Substitutions in an antibody Fv against ribosomal protein L11 methyltransferase

The target was the 50S ribosomal protein L11 methyltransferase of a Dehalococcoidia bacterium, possibly a single domain of it.

Target sequence: MAWQELSITVPHEYVEPVSYLFSRYGKGLSTELAARGQVLLRTYVTTGSRQRMARIDVGIRLIASIEPIGELQIHELPEDEDWQNAWKSHFRILRIGKNLVIKPPGWN

Starting Fv, numbered sequentially along each chain: VH: EVQLVESGGGLVQPGGSLRLSCAASGFTLSNYLMHWVRQAPGKGLEWVASISSGSGITSYADSVKGRFTISADTSKNTAYLQMNSLRAEDTAVYYCAREPGFEFFGLLSPDQLGIYWGQGTLVTVSS VL: DIQMTQSPSSLSASVGDRVTITCRASQSIYDDLAWYQQKPGKAPKLLIYSASYLQSGVPSRFSGSRSGTDFTLTISSLQPEDFATYYCQQYESLPWTFGQGTKVEIK

The two are predicted to dock like this:
Amino acid sequence: MAWQELSITVPHEYVEPVSYLFSRYGKGLSTELAARGQVLLRTYVTTGSRQRMARIDVGIRLIASIEPIGELQIHELPEDEDWQNAWKSHFRILRIGKNLVIKPPGWN
Amino acid sequence: EVQLVESGGGLVQPGGSLRLSCAASGFTLSNYLMHWVRQAPGKGLEWVASISSGSGITSYADSVKGRFTISADTSKNTAYLQMNSLRAEDTAVYYCAREPGFEFFGLLSPDQLGIYWGQGTLVTVSS
Amino acid sequence: DIQMTQSPSSLSASVGDRVTITCRASQSIYDDLAWYQQKPGKAPKLLIYSASYLQSGVPSRFSGSRSGTDFTLTISSLQPEDFATYYCQQYESLPWTFGQGTKVEIK
Repeated sequence: MAWQELSITVPHEYVEPVSYLFSRYGKGLSTELAARGQVLLRTYVTTGSRQRMARIDVGIRLIASIEPIGELQIHELPEDEDWQNAWKSHFRILRIGKNLVIKPPGWN
Repeated sequence: EVQLVESGGGLVQPGGSLRLSCAASGFTLSNYLMHWVRQAPGKGLEWVASISSGSGITSYADSVKGRFTISADTSKNTAYLQMNSLRAEDTAVYYCAREPGFEFFGLLSPDQLGIYWGQGTLVTVSS
Repeated sequence: DIQMTQSPSSLSASVGDRVTITCRASQSIYDDLAWYQQKPGKAPKLLIYSASYLQSGVPSRFSGSRSGTDFTLTISSLQPEDFATYYCQQYESLPWTFGQGTKVEIK
């Protein structure tokens, strides 16, 4: 089963709406400071999750209709489980309920 | 004002084809999921297909998969349902509908949050 | 697929009566529940979206509520124009699924 990483960089004001959208339709959520006043958000869906992908895309388009935000980026992930192990060794993954919480580098 | 207007229904023989249109106004089609829903005479409502024209993602009910194709032309703000290999059980009024925008803590206007339906177009599949 | 179990399938009521129709979802649908009114030969008319939000132009005698996966449409004082068939619909996931309908008839 192949996974895709969905990501977007948004102004701080839109972090909450995008976080809610990603948590509702995606699997996991991470946030990371990008440029000043900008936050990078990530979630994950399987390539077969057509409904979730469509809902996330439409949600982003509706937010973008209010004010320009970053573009939704989609990256297909390697299918082997070593990508998850290598990724975990770089970031600490915390589980809170059914969401993944990632501690950014340099934060305690 | 959000409006949806269906057209293209009619009488067709089994095995025939029809193309339905759903002309949208008052909103940008590519910002929403669009759906076709049908209602056979004297029956309840049945979801048929959906499209996100922004992403090109489509979904179909099992009863129509492989026979019907949903599409959109964003330059005309119009969704379509191409119906092939029609059967008697496809006889119904076909409605297009706009899925409501996702609630974002008051971020969207009321007209982005409603579900809107067209008036319907009748498709009759009969010998 | 999410099943929507609507009850009753029909009811008879008089003008001025309080009418209650219920739907139960087979799993969580959050607040993604709509109520429709349909008269013969007409498209469904949206009454309530997001479980409890009244659509613009719909009389305030209509209201919706949610308790877990149980949803209720209430007509506080039935009017002559309210005799119709009512449907619930979940739109949380595809396929969209609908209750079988409740026919409200004049007593």

Every structure and binding outcome here is a computed prediction, with no experimental measurement behind it.

Variant 1. The substitution L:S93K changed a CDR-L3 serine that only grazed target Q51 and R55 (H: and L: mark the Fv's heavy and light chains, and unprefixed residues belong to the target). Predicted affinity was essentially unchanged, and the starting design remained the parent, the best design so far on which the next variant was built. The lysine made the same marginal contacts, while neighboring L:E92 gained a salt bridge with R24. Position L:93 probably lay too far toward the edge for its length or charge to matter.

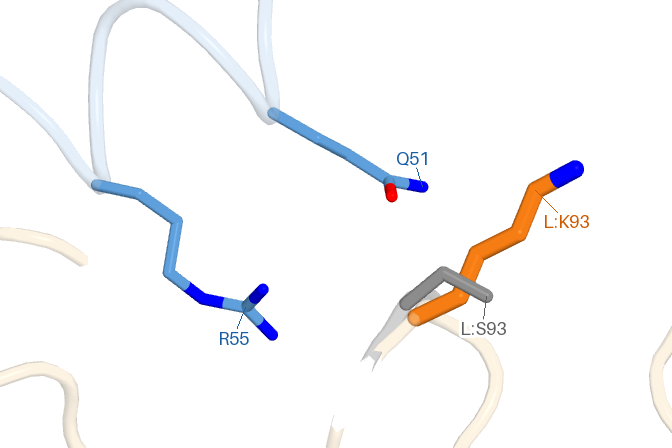
L:S93K beside target Q51 and R55, with the old side chain in gray, the new one in orange and target residues in blue. Here and below, any dashes link polar atoms that lie close in one sampled model; the text follows the consensus of the predictions, so the two can differ.

Variant 2. H:F102L replaced a CDR-H3 phenylalanine that rested against Y25. The variant was predicted to bind better and became the parent. The leucine contacted Y20, L21 and R24 as well as Y25, and elsewhere H:Q112 formed a hydrogen bond to S65. These target residues span neighboring turns of a helix, where tyrosine rings, a leucine and the aliphatic stem of an arginine offer a largely nonpolar surface. A compact, branched side chain may have settled there more easily than a flat ring in this version of the loop.

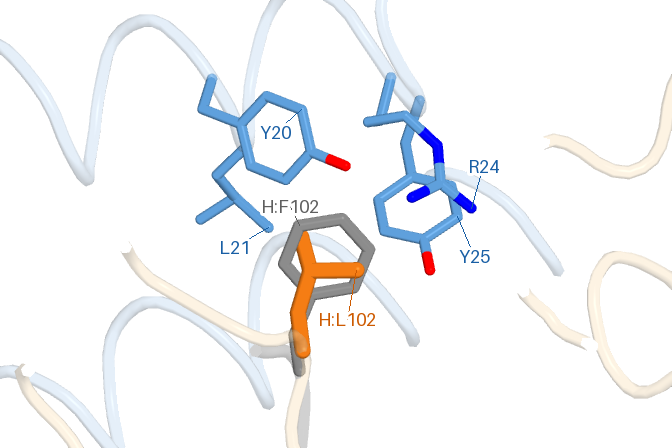
H:F102L with target Y20, L21, R24 and Y25.

Variant 3. In CDR-L1, L:Y30V exchanged a tyrosine lying against R24 for a short hydrophobic residue. The calculation showed no clear preference, so the parent was kept. The valine hardly reached R24, but L:E92 gained a salt bridge to that arginine. H:T58 also picked up a backbone hydrogen bond to R50, and the H:Q112 bond to S65 disappeared. Aromatic rings often pair well with arginine, yet this one seemed dispensable, perhaps because acidic light-chain residues could engage R24 without it.

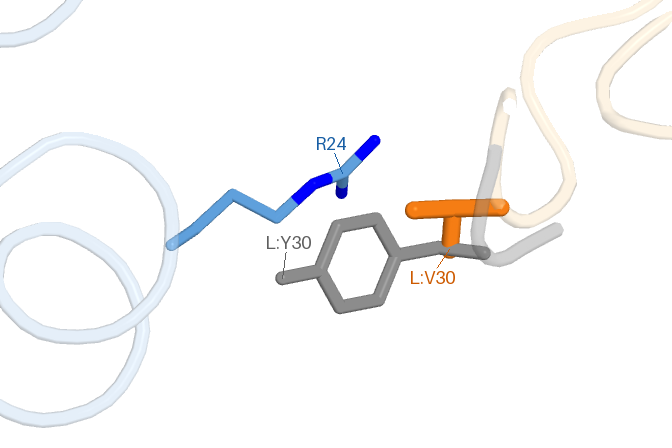
L:Y30V next to target R24.

Variant 4. L:E92Y altered a CDR-L3 glutamate whose contact in the parent was a backbone hydrogen bond with R55. Predicted affinity stayed about level, and the substitution was not carried forward. The tyrosine lay against R24 and Y25, and the bond to R55 was no longer seen. The new packing may have roughly offset the lost polar contact.

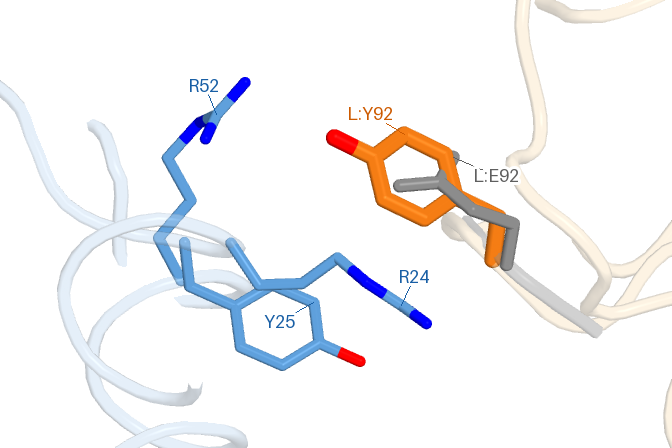
L:E92Y with target R24, Y25 and R52.

Variant 5. This variant combined H:Y32L, H:L33A and L:Y30D. In the parent, the CDR-H1 residues H:Y32 and H:L33 leaned on L62 and R55 respectively, and L:Y30 lay against R24. The combination was strongly disfavored by the calculation and was dropped. The complex could not be modelled with confidence, so the new side chains had no reliable contacts to read. Shrinking adjacent CDR-H1 residues could have removed important nonpolar packing. Variant 3 had suggested that the L:Y30 ring was expendable, but it said nothing about an aspartate there, and the loss could not be assigned to any one substitution.

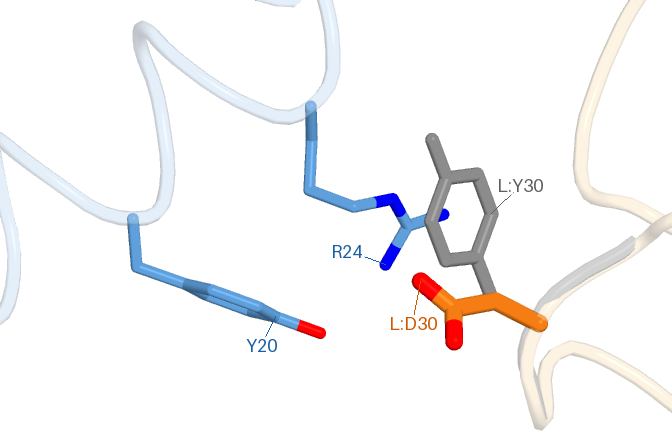
L:Y30D near target Y20 and R24, with the variant superimposed on the parent's pose.

Variant 6. H:L33E put an acid in place of the leucine that packed against R55. Predicted affinity was much lower, and the parent stood. Again the model gave no trustworthy binding arrangement. A glutamate beside an arginine can look attractive, but R55 already had an acidic partner in H:E99, and the nearby A54 and V58 were nonpolar. A plausible reading is that the substitution forced a charge into a spot suited to hydrophobic packing.

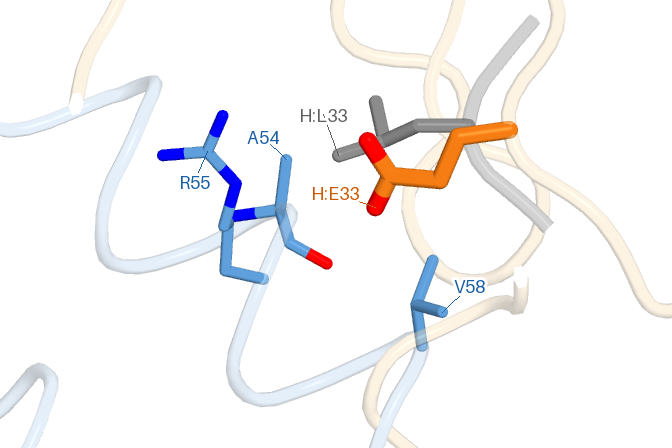
H:L33E near target A54, R55 and V58, with the variant overlaid on the parent's pose.

Variant 7. H:S30L enlarged a CDR-H1 serine that made only glancing contact with R61. The variant was predicted to bind about as well as the parent and was set aside. The leucine did pack against R61, while the H:Q112 bond to S65 was lost. Covering a flexible arginine at what was probably the rim of the site may have been worth little.

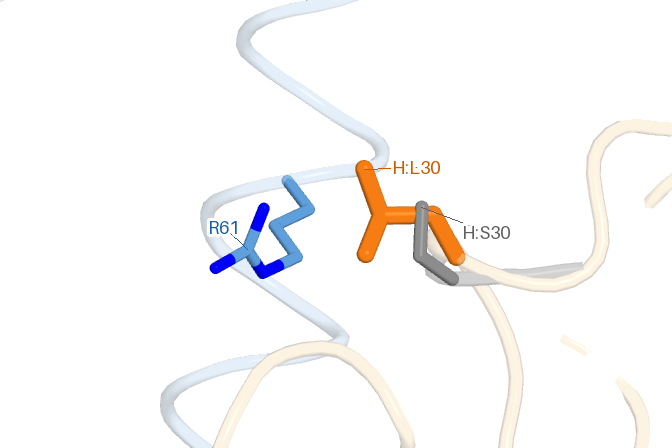
H:S30L beside target R61.

Variant 8. In CDR-H2, H:T58D replaced a threonine that just brushed R50. The calculation neither favored nor disfavored it, leaving the parent in place. The aspartate formed both a salt bridge and a backbone hydrogen bond with R50. H:N31 also came against L62, and the H:Q112 bond to S65 was again absent. The charges were complementary, but an exposed ion pair often gains little more than it costs to pull both partners from water, which could explain the flat result.

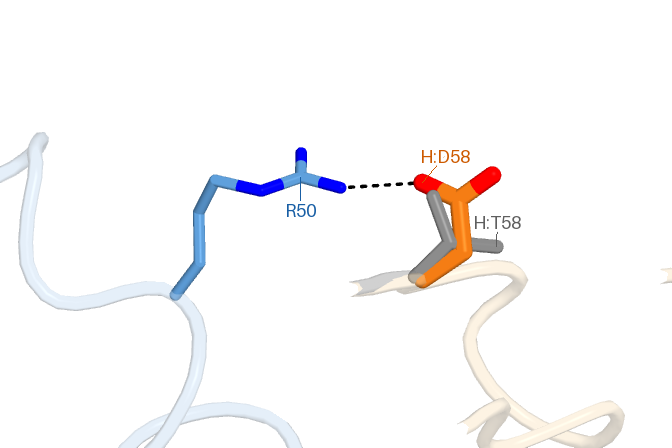
H:T58D beside target R50.

Variant 9. H:F104M changed a CDR-H3 phenylalanine that sat against P17, Y20, L21 and I63. Predicted affinity was higher, and this variant became the parent. The methionine kept P17 and I63 but no longer packed on Y20 or L21. Next to it, H:F105 gained contact with P17, while the H:Q112 bond to S65 was lost. The extent of contact did not explain the gain. A flexible, unbranched side chain may simply have fitted between the target's helices with less strain than a rigid ring.

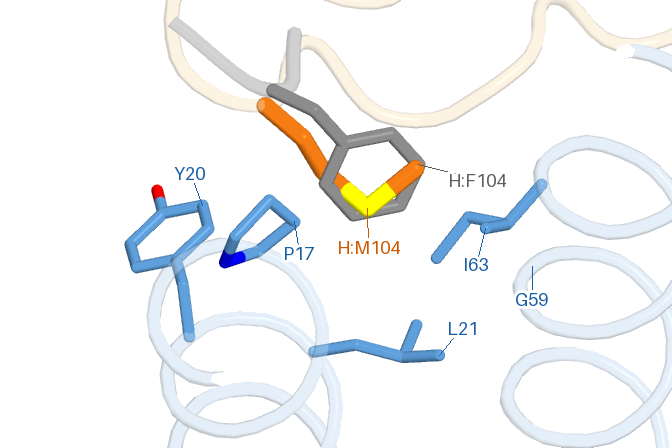
H:F104M among target P17, Y20, L21, G59 and I63.

Variant 10. H:E99V replaced the CDR-H3 glutamate that formed a salt bridge with R55. The variant was predicted to bind far worse and was discarded. The valine scarcely touched R55, and the return of the H:Q112 bond to S65 did not make up the loss. Unlike R50, R55 was surrounded by residues from both Fv chains. An arginine enclosed in this way probably needed a countercharge, which valine could not supply.

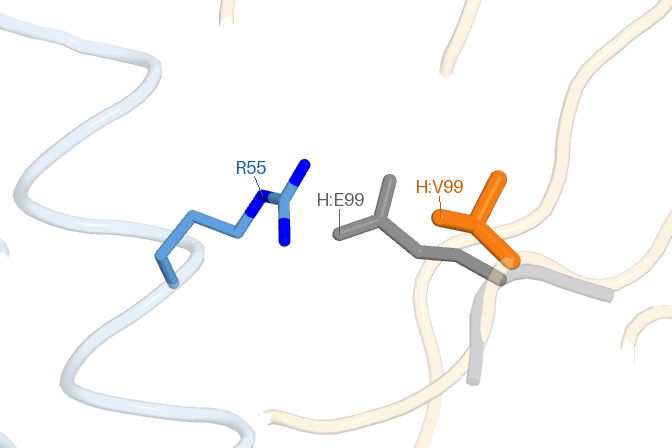
H:E99V next to target R55.

Variant 11. H:I57Y put an aromatic residue in CDR-H2 where isoleucine had packed against R50, M53 and A54. Predicted affinity showed no real change, and the parent was retained. The tyrosine kept R50 and A54 and traded M53 for Q51, while L:Y91 and L:E92 lost their backbone hydrogen bonds with R55. This patch appeared open enough to accept either shape, and those light-chain bonds seemed less important than the H:E99 salt bridge.

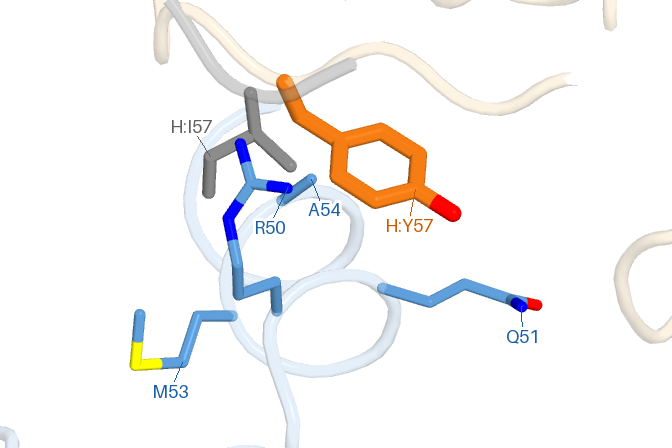
H:I57Y with target R50, Q51, M53 and A54.

Variant 12. H:L33E was tried again, now in the parent carrying H:M104, where the leucine still lay against R55. The calculation strongly disfavored it, and it was not kept. As in variant 6, no dependable model of the complex emerged. The same result in both backgrounds supported the inference that this position was unsuited to an acid, despite the neighboring arginine.

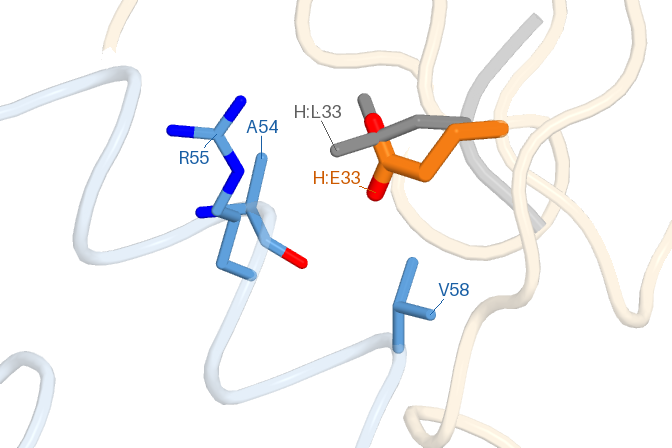
H:L33E near target A54, R55 and V58, with the variant placed on the parent's pose.

Variant 13. H:L33I, H:G101P and H:F105D were made together. In the parent, H:L33 packed against R55, H:G101 barely reached L62, and H:F105 covered E16, P17 and Y20. The combination was predicted to bind better and became the parent. The isoleucine contacted A54 and V58 in addition to R55, and the proline packed against L62. H:N31 also gained contact with R61, and H:M104 with G59. The aspartate, by contrast, gave up the ring's packing and sat near the like-charged E16, normally an unfavorable arrangement. Fuller nonpolar packing, and perhaps a CDR-H3 stiffened by proline, could have outweighed that cost. None of these substitutions was tested alone, so their separate contributions remained unknown.

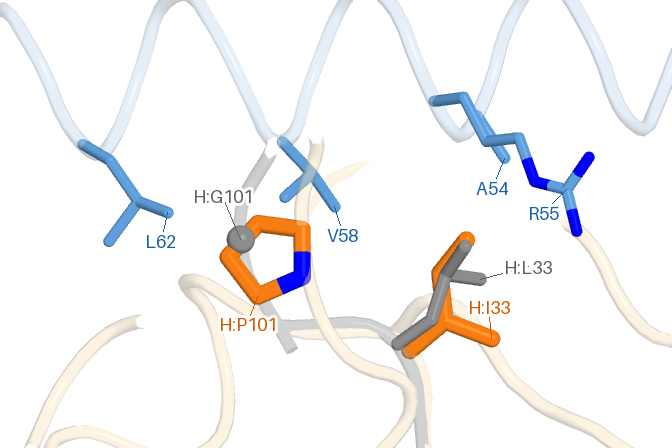
H:L33I and H:G101P with target A54, R55, V58 and L62.

Variant 14. This variant combined H:L102F, H:L107I and L:Y30S. In the parent, H:L102 contacted Y20, L21, R24 and Y25, H:L107 contacted Y14, P17, I63 and I66, and L:Y30 lay against R24. Predicted affinity was about the same, so the substitutions were not adopted. The restored phenylalanine touched the same residues as the leucine. The isoleucine kept only P17 and I63, the serine barely met R24, and H:D105 gained packing against Y20. Opposing effects may have cancelled, but the result cautioned against treating the preference for leucine in variant 2 as a fixed rule.

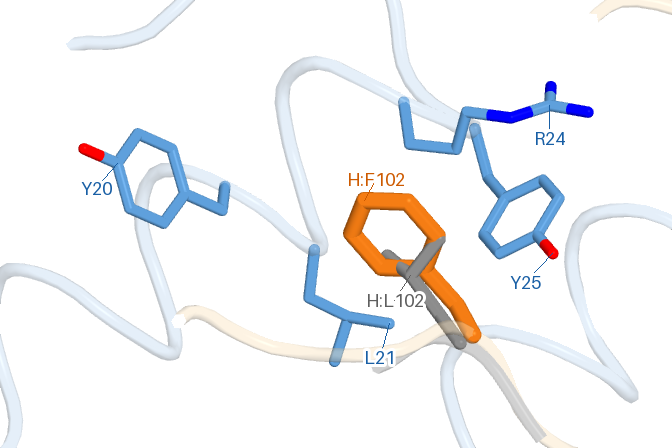
H:L102F with target Y20, L21, R24 and Y25.

The best design overall was variant 13, which was predicted to bind far better than the starting Fv and had a confidently modelled interface. It carried H:L33I, H:G101P, H:F102L, H:F104M and H:F105D, with the light chain unchanged.

Final sequence: VH: EVQLVESGGGLVQPGGSLRLSCAASGFTLSNYIMHWVRQAPGKGLEWVASISSGSGITSYADSVKGRFTISADTSKNTAYLQMNSLRAEDTAVYYCAREPPLEMDGLLSPDQLGIYWGQGTLVTVSS VL: DIQMTQSPSSLSASVGDRVTITCRASQSIYDDLAWYQQKPGKAPKLLIYSASYLQSGVPSRFSGSRSGTDFTLTISSLQPEDFATYYCQQYESLPWTFGQGTKVEIK

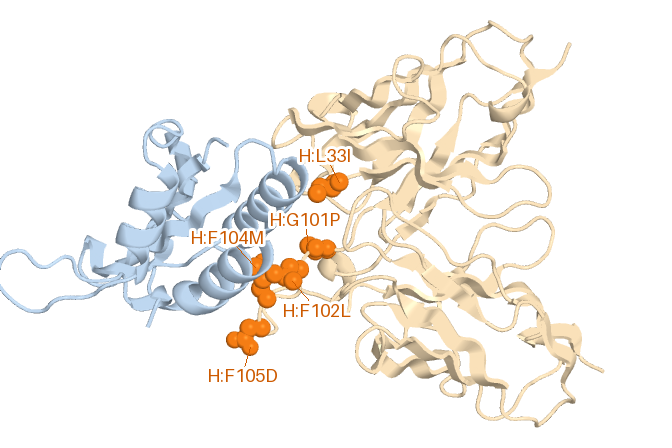
The final complex, with the target in pale blue, the Fv in pale orange and side chains that differ from the start as orange spheres.

Taken together, the predictions favored a binder that met R55 with both charge and nonpolar packing: glutamate at H:99, and leucine or isoleucine at H:33, facing A54, R55 and V58. They also favored hydrophobic CDR-H3 side chains across the target's helices. Leucine at H:102 by Y20, L21, R24 and Y25, and methionine at H:104 by P17 and I63, were each preferred to phenylalanine when changed alone. In the best model, H:L107 covered Y14, P17, I63 and I66, while H:Y32, H:P101 and H:L108 gathered around L62 and L:D32 paired with R24, though none of these was tested in isolation.

The calculation was largely indifferent to the single substitutions at H:30, H:57, H:58, L:30, L:92 and L:93, even when they added packing or a salt bridge. The H:Q112 bond to S65 came and went without tracking the outcomes, and H:D105 near E16 was not shown to be an asset. What the predictions most clearly disfavored was replacing the acid at H:99 with valine, placing an acid at H:33, and shrinking H:32 and H:33 together alongside an aspartate at L:30.